The binder covers a patch of the ribosomal protein bL9 from Leptospira biflexa serovar Patoc, formed by a short stretch of helix and the loops around it. Aromatic, aliphatic, polar and charged side chains all share this surface.

Target sequence: MKVVLQKDVLNLGDAGDVKEVADGYARNFLIPRRLAVRANDGNTKAAIHQKRLAELKRDKRVKVMKELSASIDGKTYEIKVKVGENDKLFGSVTANDIALAIKNTGVELDKRKLDLGEPIKSVGEFKIKVRLAEGVVPGIIVKVVGQA

Starting design, an 86-residue minibinder: SDEAILRMLERELRGIAAAVDEMIANRQEKALDEALPTEMGYGDKLLVAIAAGLDRERLKAMMKGFVEVIEKVDKFKKEEAARRAQ

Every structure and binding effect described here is computed, and none has been measured. Each round makes one or more replacements in the current lead, the best binder so far.

## Round 1: Leu47

Problem: Does Leu47→Thr, in the binder's second helix, loosen its hold on the target?

Solution: Yes, the predicted hold is weaker, and the starting design remains the current lead. Neither version can be placed reliably on the target, so contacts offer no explanation.

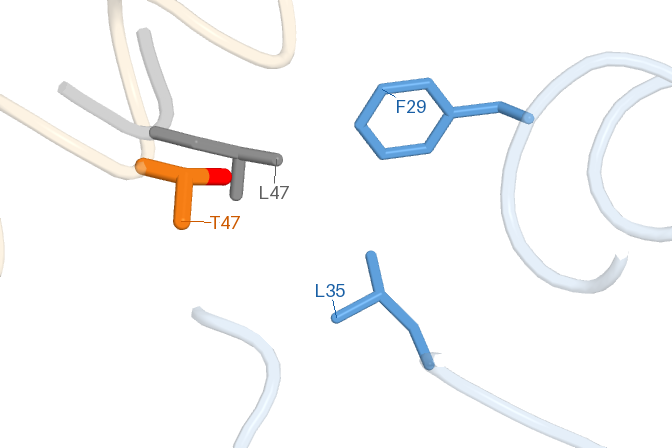
Leu47→Thr near target Phe29 and Leu35, with the old side chain gray, the new one orange and target residues blue. Dashes in these pictures mark polar contacts in a single prediction; a bond that most other predictions lack is treated as absent in the text.

## Round 2: Met40

Problem: How does predicted affinity change with Met40→Lys, also in helix 2?

Solution: It rises, and this variant becomes the current lead. The binder now takes a well-defined position, with its Lys40 linked to target Arg33 by a backbone hydrogen bond. That bond may help locate helix 2 against the target loop.

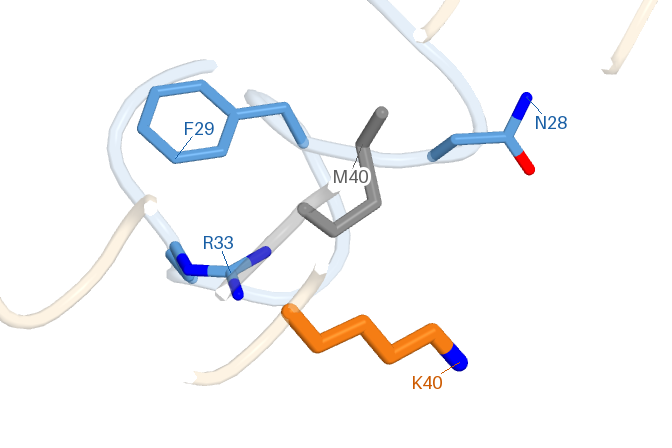
Met40→Lys beside target Asn28, Phe29 and Arg33.

## Round 3: Asn26, Glu68 and Glu80

Problem: Is combining Asn26→Lys in helix 1 with Glu68→Lys and Glu80→Met in helix 3 harmful to binding?

Solution: Yes, it is predicted to be harmful, and the set is dropped. None of these positions keeps a steady contact with the target before or after. The added net positive charge might suit this partly basic surface poorly, but no single replacement can be blamed.

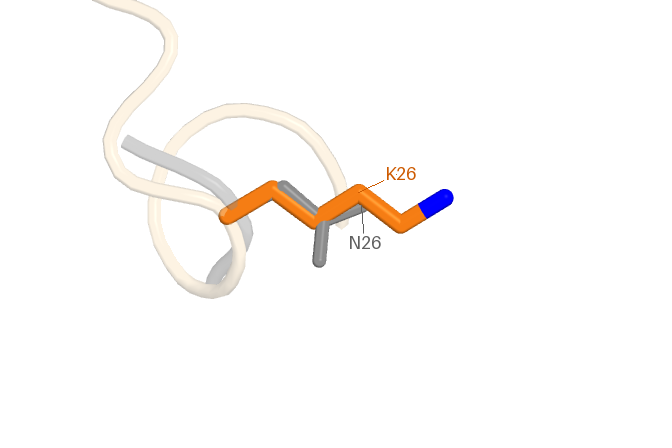
Asn26→Lys, with no target residue close enough to draw.

## Round 4: Gly43

Problem: What happens to binding with Gly43→Phe in helix 2?

Solution: It is predicted to drop sharply, so the current lead is unchanged. Binder Gly43 only grazes target Phe29, and with phenylalanine the binder has no reliable placement. A large ring may be hard to accommodate among the present neighbors.

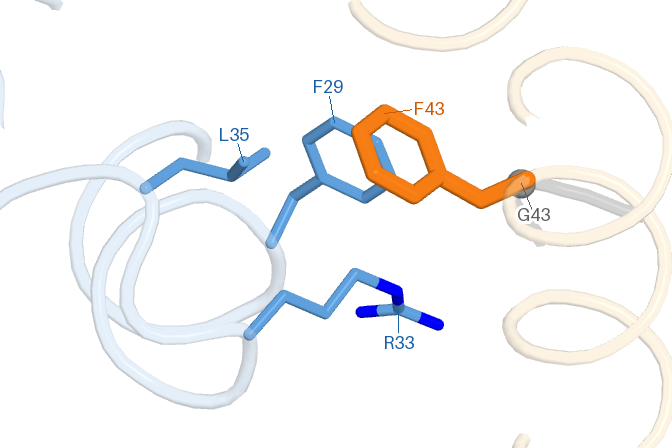
Gly43→Phe, overlaid on the earlier pose, with target Phe29, Arg33 and Leu35.

## Round 5: Ala35

Problem: Does Ala35→Leu, in helix 2, weaken the binder's grip?

Solution: Yes, the modelled grip is far weaker, and alanine stays. Binder Ala35 has no lasting contact with the target, yet the bulkier leucine leaves the docking uncertain. The contacts do not explain why.

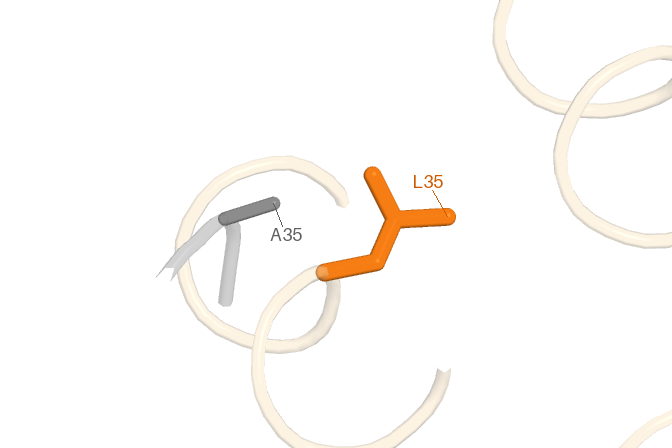
Ala35→Leu, with no target residue within drawing range.

## Round 6: Ile70

Problem: What does Ile70→Val, in helix 3, do to predicted affinity?

Solution: It falls steeply, and the current lead stands. Binder Ile70 rests against target Gly24 and Phe29, whereas the valine variant finds no clear position. Valine is one carbon smaller, which may leave too little nonpolar contact in this version of the interface.

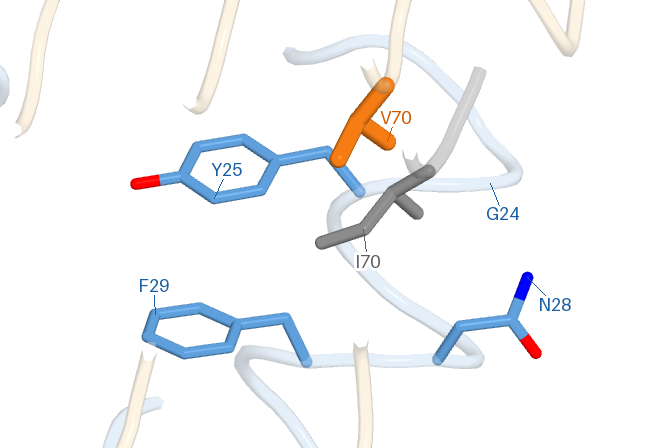
Ile70→Val beside target Gly24, Tyr25, Asn28 and Phe29.

## Round 7: Ile50, Met63 and Asp74

Problem: Is Ile50→Trp in helix 2, together with Met63→Ile and Asp74→Ser in helix 3, deleterious to binding?

Solution: Yes, severely so in the prediction, and all are discarded. In the current lead, these positions meet target Leu10, Phe29 and Gly24, respectively. The variant cannot be placed with confidence. Added bulk, a branched side chain and a lost charge arrive together, so their effects cannot be separated.

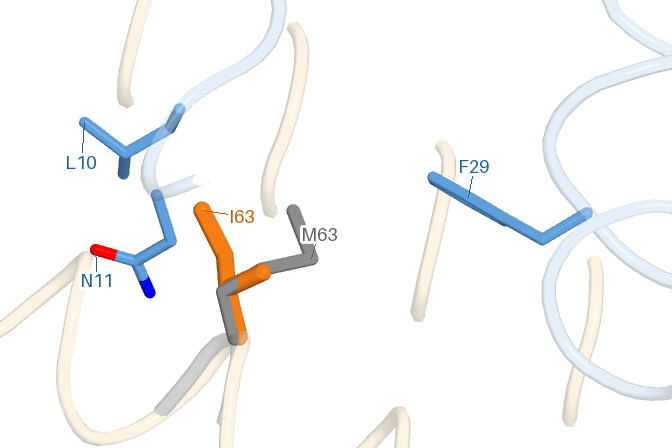
Met63→Ile, overlaid on the earlier pose, with target Leu10, Asn11 and Phe29.

## Round 8: Lys30

Problem: How does binding respond to Lys30→Glu in helix 2?

Solution: It is expected to go down a long way, so lysine is kept. Binder Lys30 makes no steady contact, but reversing its charge leaves no dependable model of the complex. Direct contacts cannot account for this.

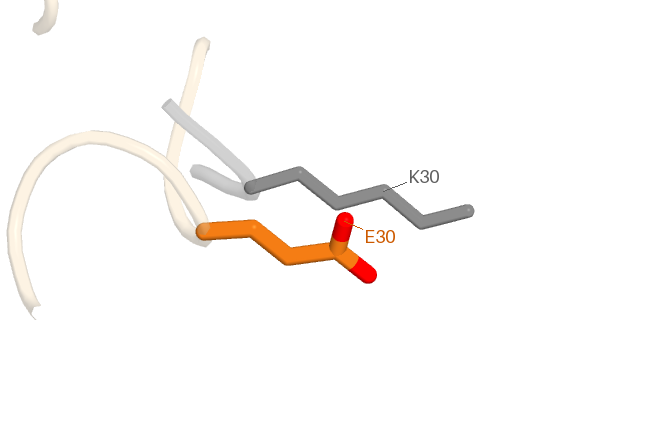
Lys30→Glu, overlaid on the earlier pose, with no target residue near enough to show.

## Round 9: Lys40

Problem: Does Lys40→Thr reduce how well the binder holds on?

Solution: Yes, the computed hold is greatly reduced, and binder Lys40 stays. Lysine forms the backbone hydrogen bond with target Arg33, while threonine, like the original methionine, gives no settled arrangement. The position may need length and a polar tip together, and of these residues only lysine has both.

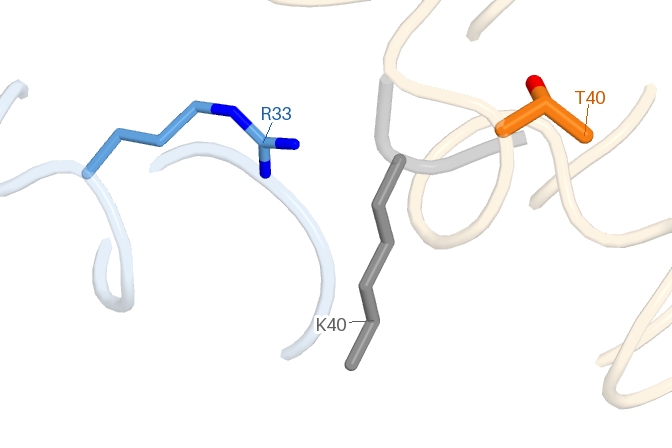
Lys40→Thr, overlaid on the earlier pose, with target Arg33.

## Round 10: Arg56

Problem: What change in predicted affinity follows Arg56→Phe in helix 3?

Solution: It falls by a wide margin, and arginine is retained. Binder Arg56 lies against target Leu10, and with phenylalanine the docking becomes uncertain. Arginine offers a flexible hydrocarbon stem with a water-friendly tip, a combination that a rigid ring may be unable to replace.

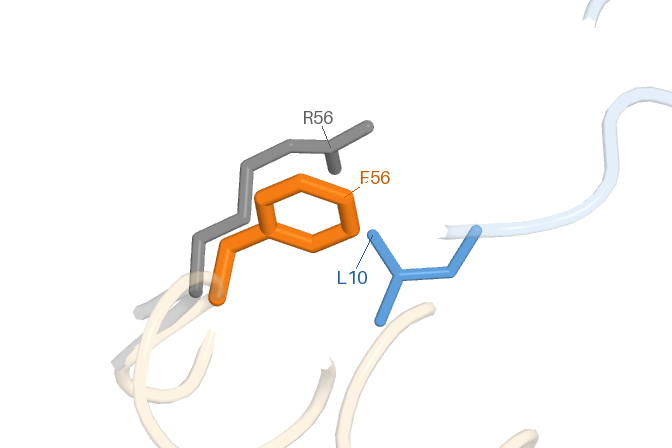
Arg56→Phe, overlaid on the earlier pose, with target Leu10.

## Round 11: Phe66, Ile70 and Glu71

Problem: Are Phe66→Trp, Ile70→Tyr and Glu71→Val, all in helix 3, jointly damaging to binding?

Solution: Yes, the predicted damage is large, and none is kept. Binder Phe66 packs against target Phe29, and binder Ile70 against target Gly24 and Phe29. Binder Glu71 touches target Ala22 and Gly24 and hydrogen bonds to the backbone of target Gly24 and Tyr25. The variant has no reliable placement. Larger rings could crowd the site, and valine's side chain cannot hydrogen bond, but neither cause is isolated.

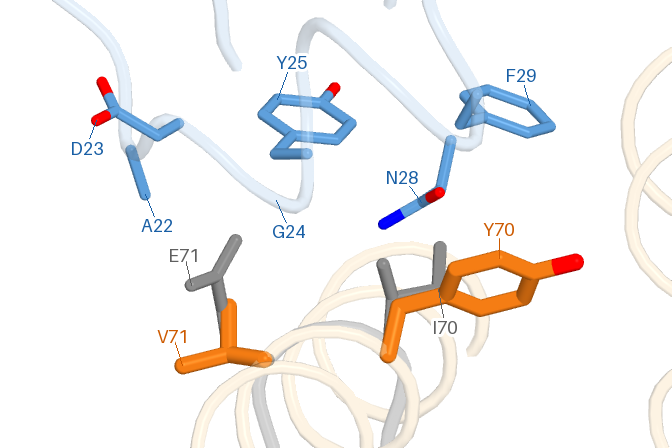
Glu71→Val and Ile70→Tyr, overlaid on the earlier pose, with target Ala22, Asp23, Gly24, Tyr25, Asn28 and Phe29.

## Round 12: Ile50

Problem: What happens to binding in the Ile50→Thr variant?

Solution: It is predicted to stay about level, and the current lead keeps isoleucine. Binder Ile50 packs against target Leu10, which the smaller, more polar threonine only brushes. Binder Arg56 also loses touch with that leucine, while binder Asp44 gains contact with target Arg33. The gain may offset the losses.

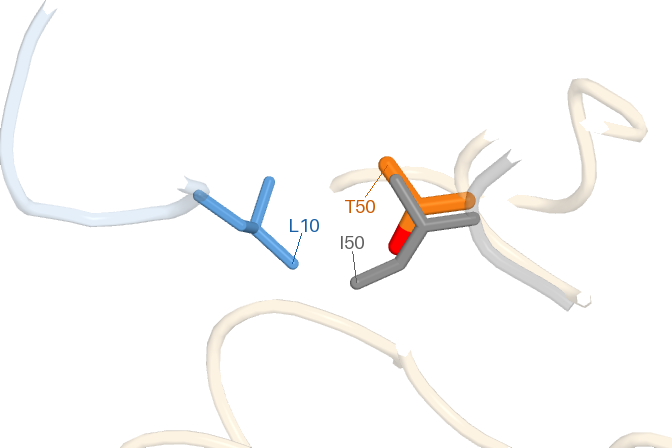
Ile50→Thr beside target Leu10.

## Round 13: Leu47

Problem: Does Leu47→Val loosen the binder's hold?

Solution: Yes, the predicted hold is much looser, so leucine stays. In the current lead, binder Leu47 nestles against target Phe29 and Leu35, but the valine variant has no clear position. Valine is also nonpolar, yet it is shorter and less comfortable in a helix, and either difference could matter.

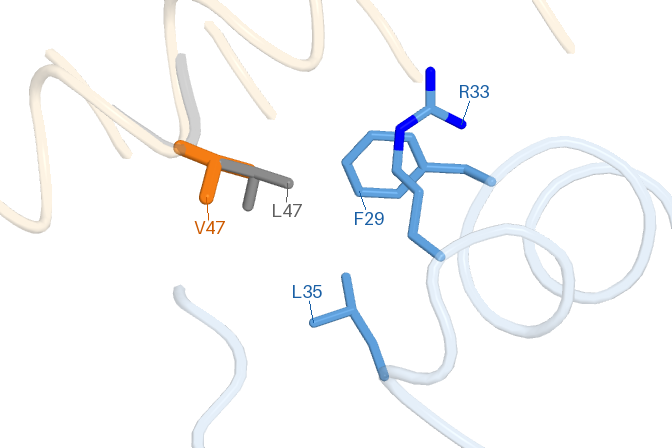
Leu47→Val, overlaid on the earlier pose, with target Phe29, Arg33 and Leu35.

## Round 14: Leu47

Problem: How does Leu47→Asp affect predicted affinity?

Solution: It falls heavily, and leucine is again kept. Packing against target Phe29 and Leu35 gives way to an uncertain complex, and a charge is generally costly to bury against such oily groups. With threonine and valine also faring worse, the position appears to need leucine's reach as well as its nonpolar character.

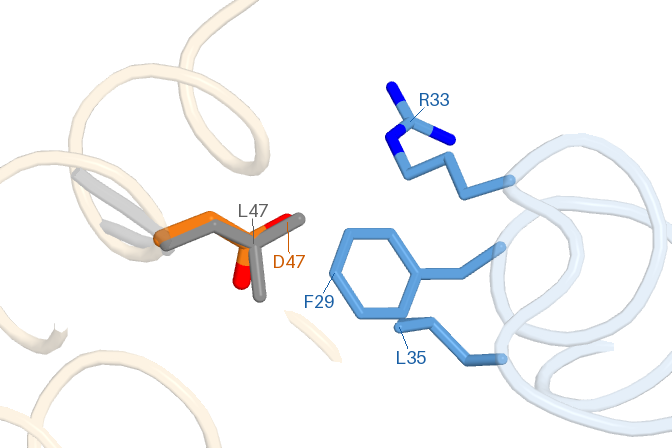
Leu47→Asp, overlaid on the earlier pose, with target Phe29, Arg33 and Leu35.

## Round 15: Arg56

Problem: Is Arg56→Met detrimental to binding?

Solution: Yes, strongly so in the model, and arginine stays. Binder Arg56 contacts target Leu10, while the methionine variant cannot be docked convincingly. Both flexible and aromatic nonpolar substitutes fare badly, which suggests that arginine's charged tip matters. The contact itself is an incomplete explanation, since round 12 loses it at no clear cost.

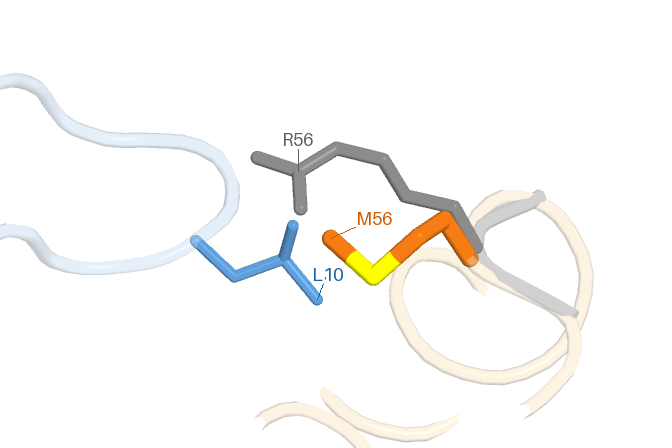
Arg56→Met, overlaid on the earlier pose, with target Leu10.

## Round 16: Ala25, Ile50 and Ile70

Problem: What happens to binding when Ala25→Arg, in the binder's first helix, joins Ile50→Thr and Ile70→Val?

Solution: It is expected to go down, and the current lead stands. Binder position 25 has no steady contact either way, and binder Thr50 only skims target Leu10. Binder Val70 trades isoleucine's packing against target Gly24 and Phe29 for glancing contact with target Gly24, Tyr25 and Asn28. Binder Asp44 now meets target Arg33, and binder Asp74 hydrogen bonds to target Asn28, but these gains apparently cannot make up for looser packing.

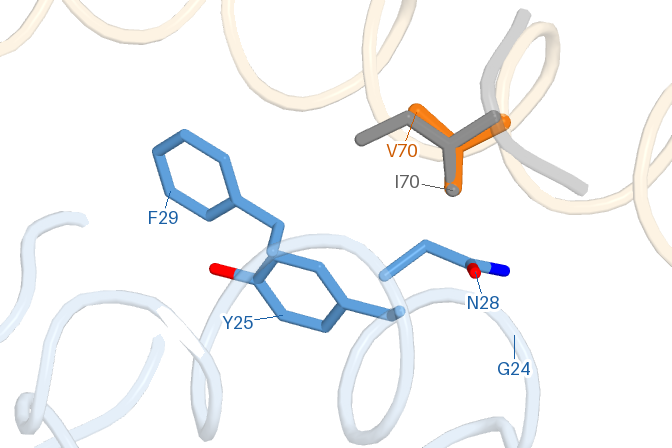
Ile70→Val with target Gly24, Tyr25, Asn28 and Phe29.

## Round 17: Glu39, Gly43 and Ile70

Problem: Do Glu39→Met and Gly43→Phe in helix 2, together with Ile70→Val in helix 3, weaken the binder's hold?

Solution: No, the predicted hold becomes far firmer, and all three are carried forward. Binder Glu39 has no steady contact, but its replacement, Met39, reaches target Phe29. Where glycine only grazes that ring, binder Phe43 packs against target Tyr25, Phe29, Arg33 and Leu35. Binder Val70 keeps contact with target Phe29 and exchanges target Gly24 for Tyr25.

The surroundings shift too. Binder Leu36 gains target Asn28 and Phe29, and binder Lys40 gains target Asn28. Binder Leu47 and Met63 leave target Phe29, and binder Lys60 loses its backbone hydrogen bond with target Asn11.

Gly43→Phe and Ile70→Val each rank far worse alone, so their effects depend on their neighbors. Perhaps valine makes room for the new ring while methionine extends the nonpolar patch, but no single replacement can take the credit.

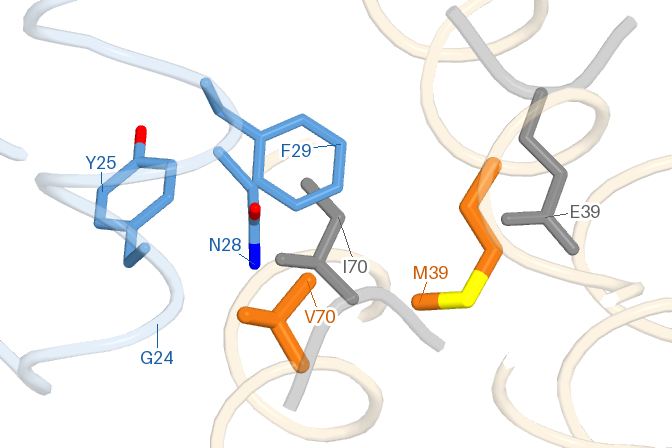
Ile70→Val and Glu39→Met with target Gly24, Tyr25, Asn28 and Phe29.

## What this target wants

The best design overall comes from round 17 and carries Glu39→Met, Met40→Lys, Gly43→Phe and Ile70→Val. It ranks far above the start, with a confidently predicted interface.

Final sequence: SDEAILRMLERELRGIAAAVDEMIANRQEKALDEALPTMKGYFDKLLVAIAAGLDRERLKAMMKGFVEVVEKVDKFKKEEAARRAQ

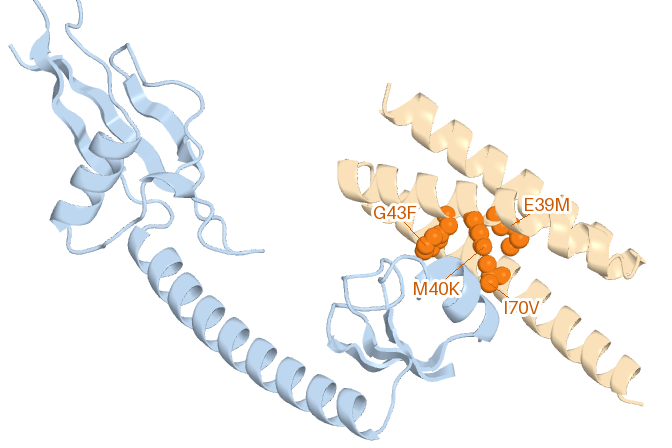
The whole final complex, with the target pale blue, the binder pale orange and side chains that differ from the start as orange spheres.

The predictions favor a closely fitted nonpolar face on binder helices 2 and 3. Binder Leu36, Met39, Phe43, Phe66 and Val70 gather around target Phe29, while binder Phe43, Val67 and Val70 cover target Tyr25. Binder Leu47 reaches target Leu35.

Around that core, the favored design relies largely on charged side chains. Binder Lys40 makes a backbone hydrogen bond with target Arg33, and binder Asp44 forms a salt bridge to the same residue. Binder Asp74 hydrogen bonds to the backbone of target Gly24, and binder Lys78 pairs with target Asp23. Binder Ile50, Arg56, Lys60 and Met63 cover the target loop at Leu10 and Asn11, with threonine tolerated at position 50 in an earlier lead.

On the binder, the predictions argue against shortening Leu47, removing the charge from Lys40 or Arg56, or assuming that positions without contacts, such as Lys30 and Ala35, are free to change. They favor Phe43 and Val70 as a set with Met39, and disfavor introducing either one alone.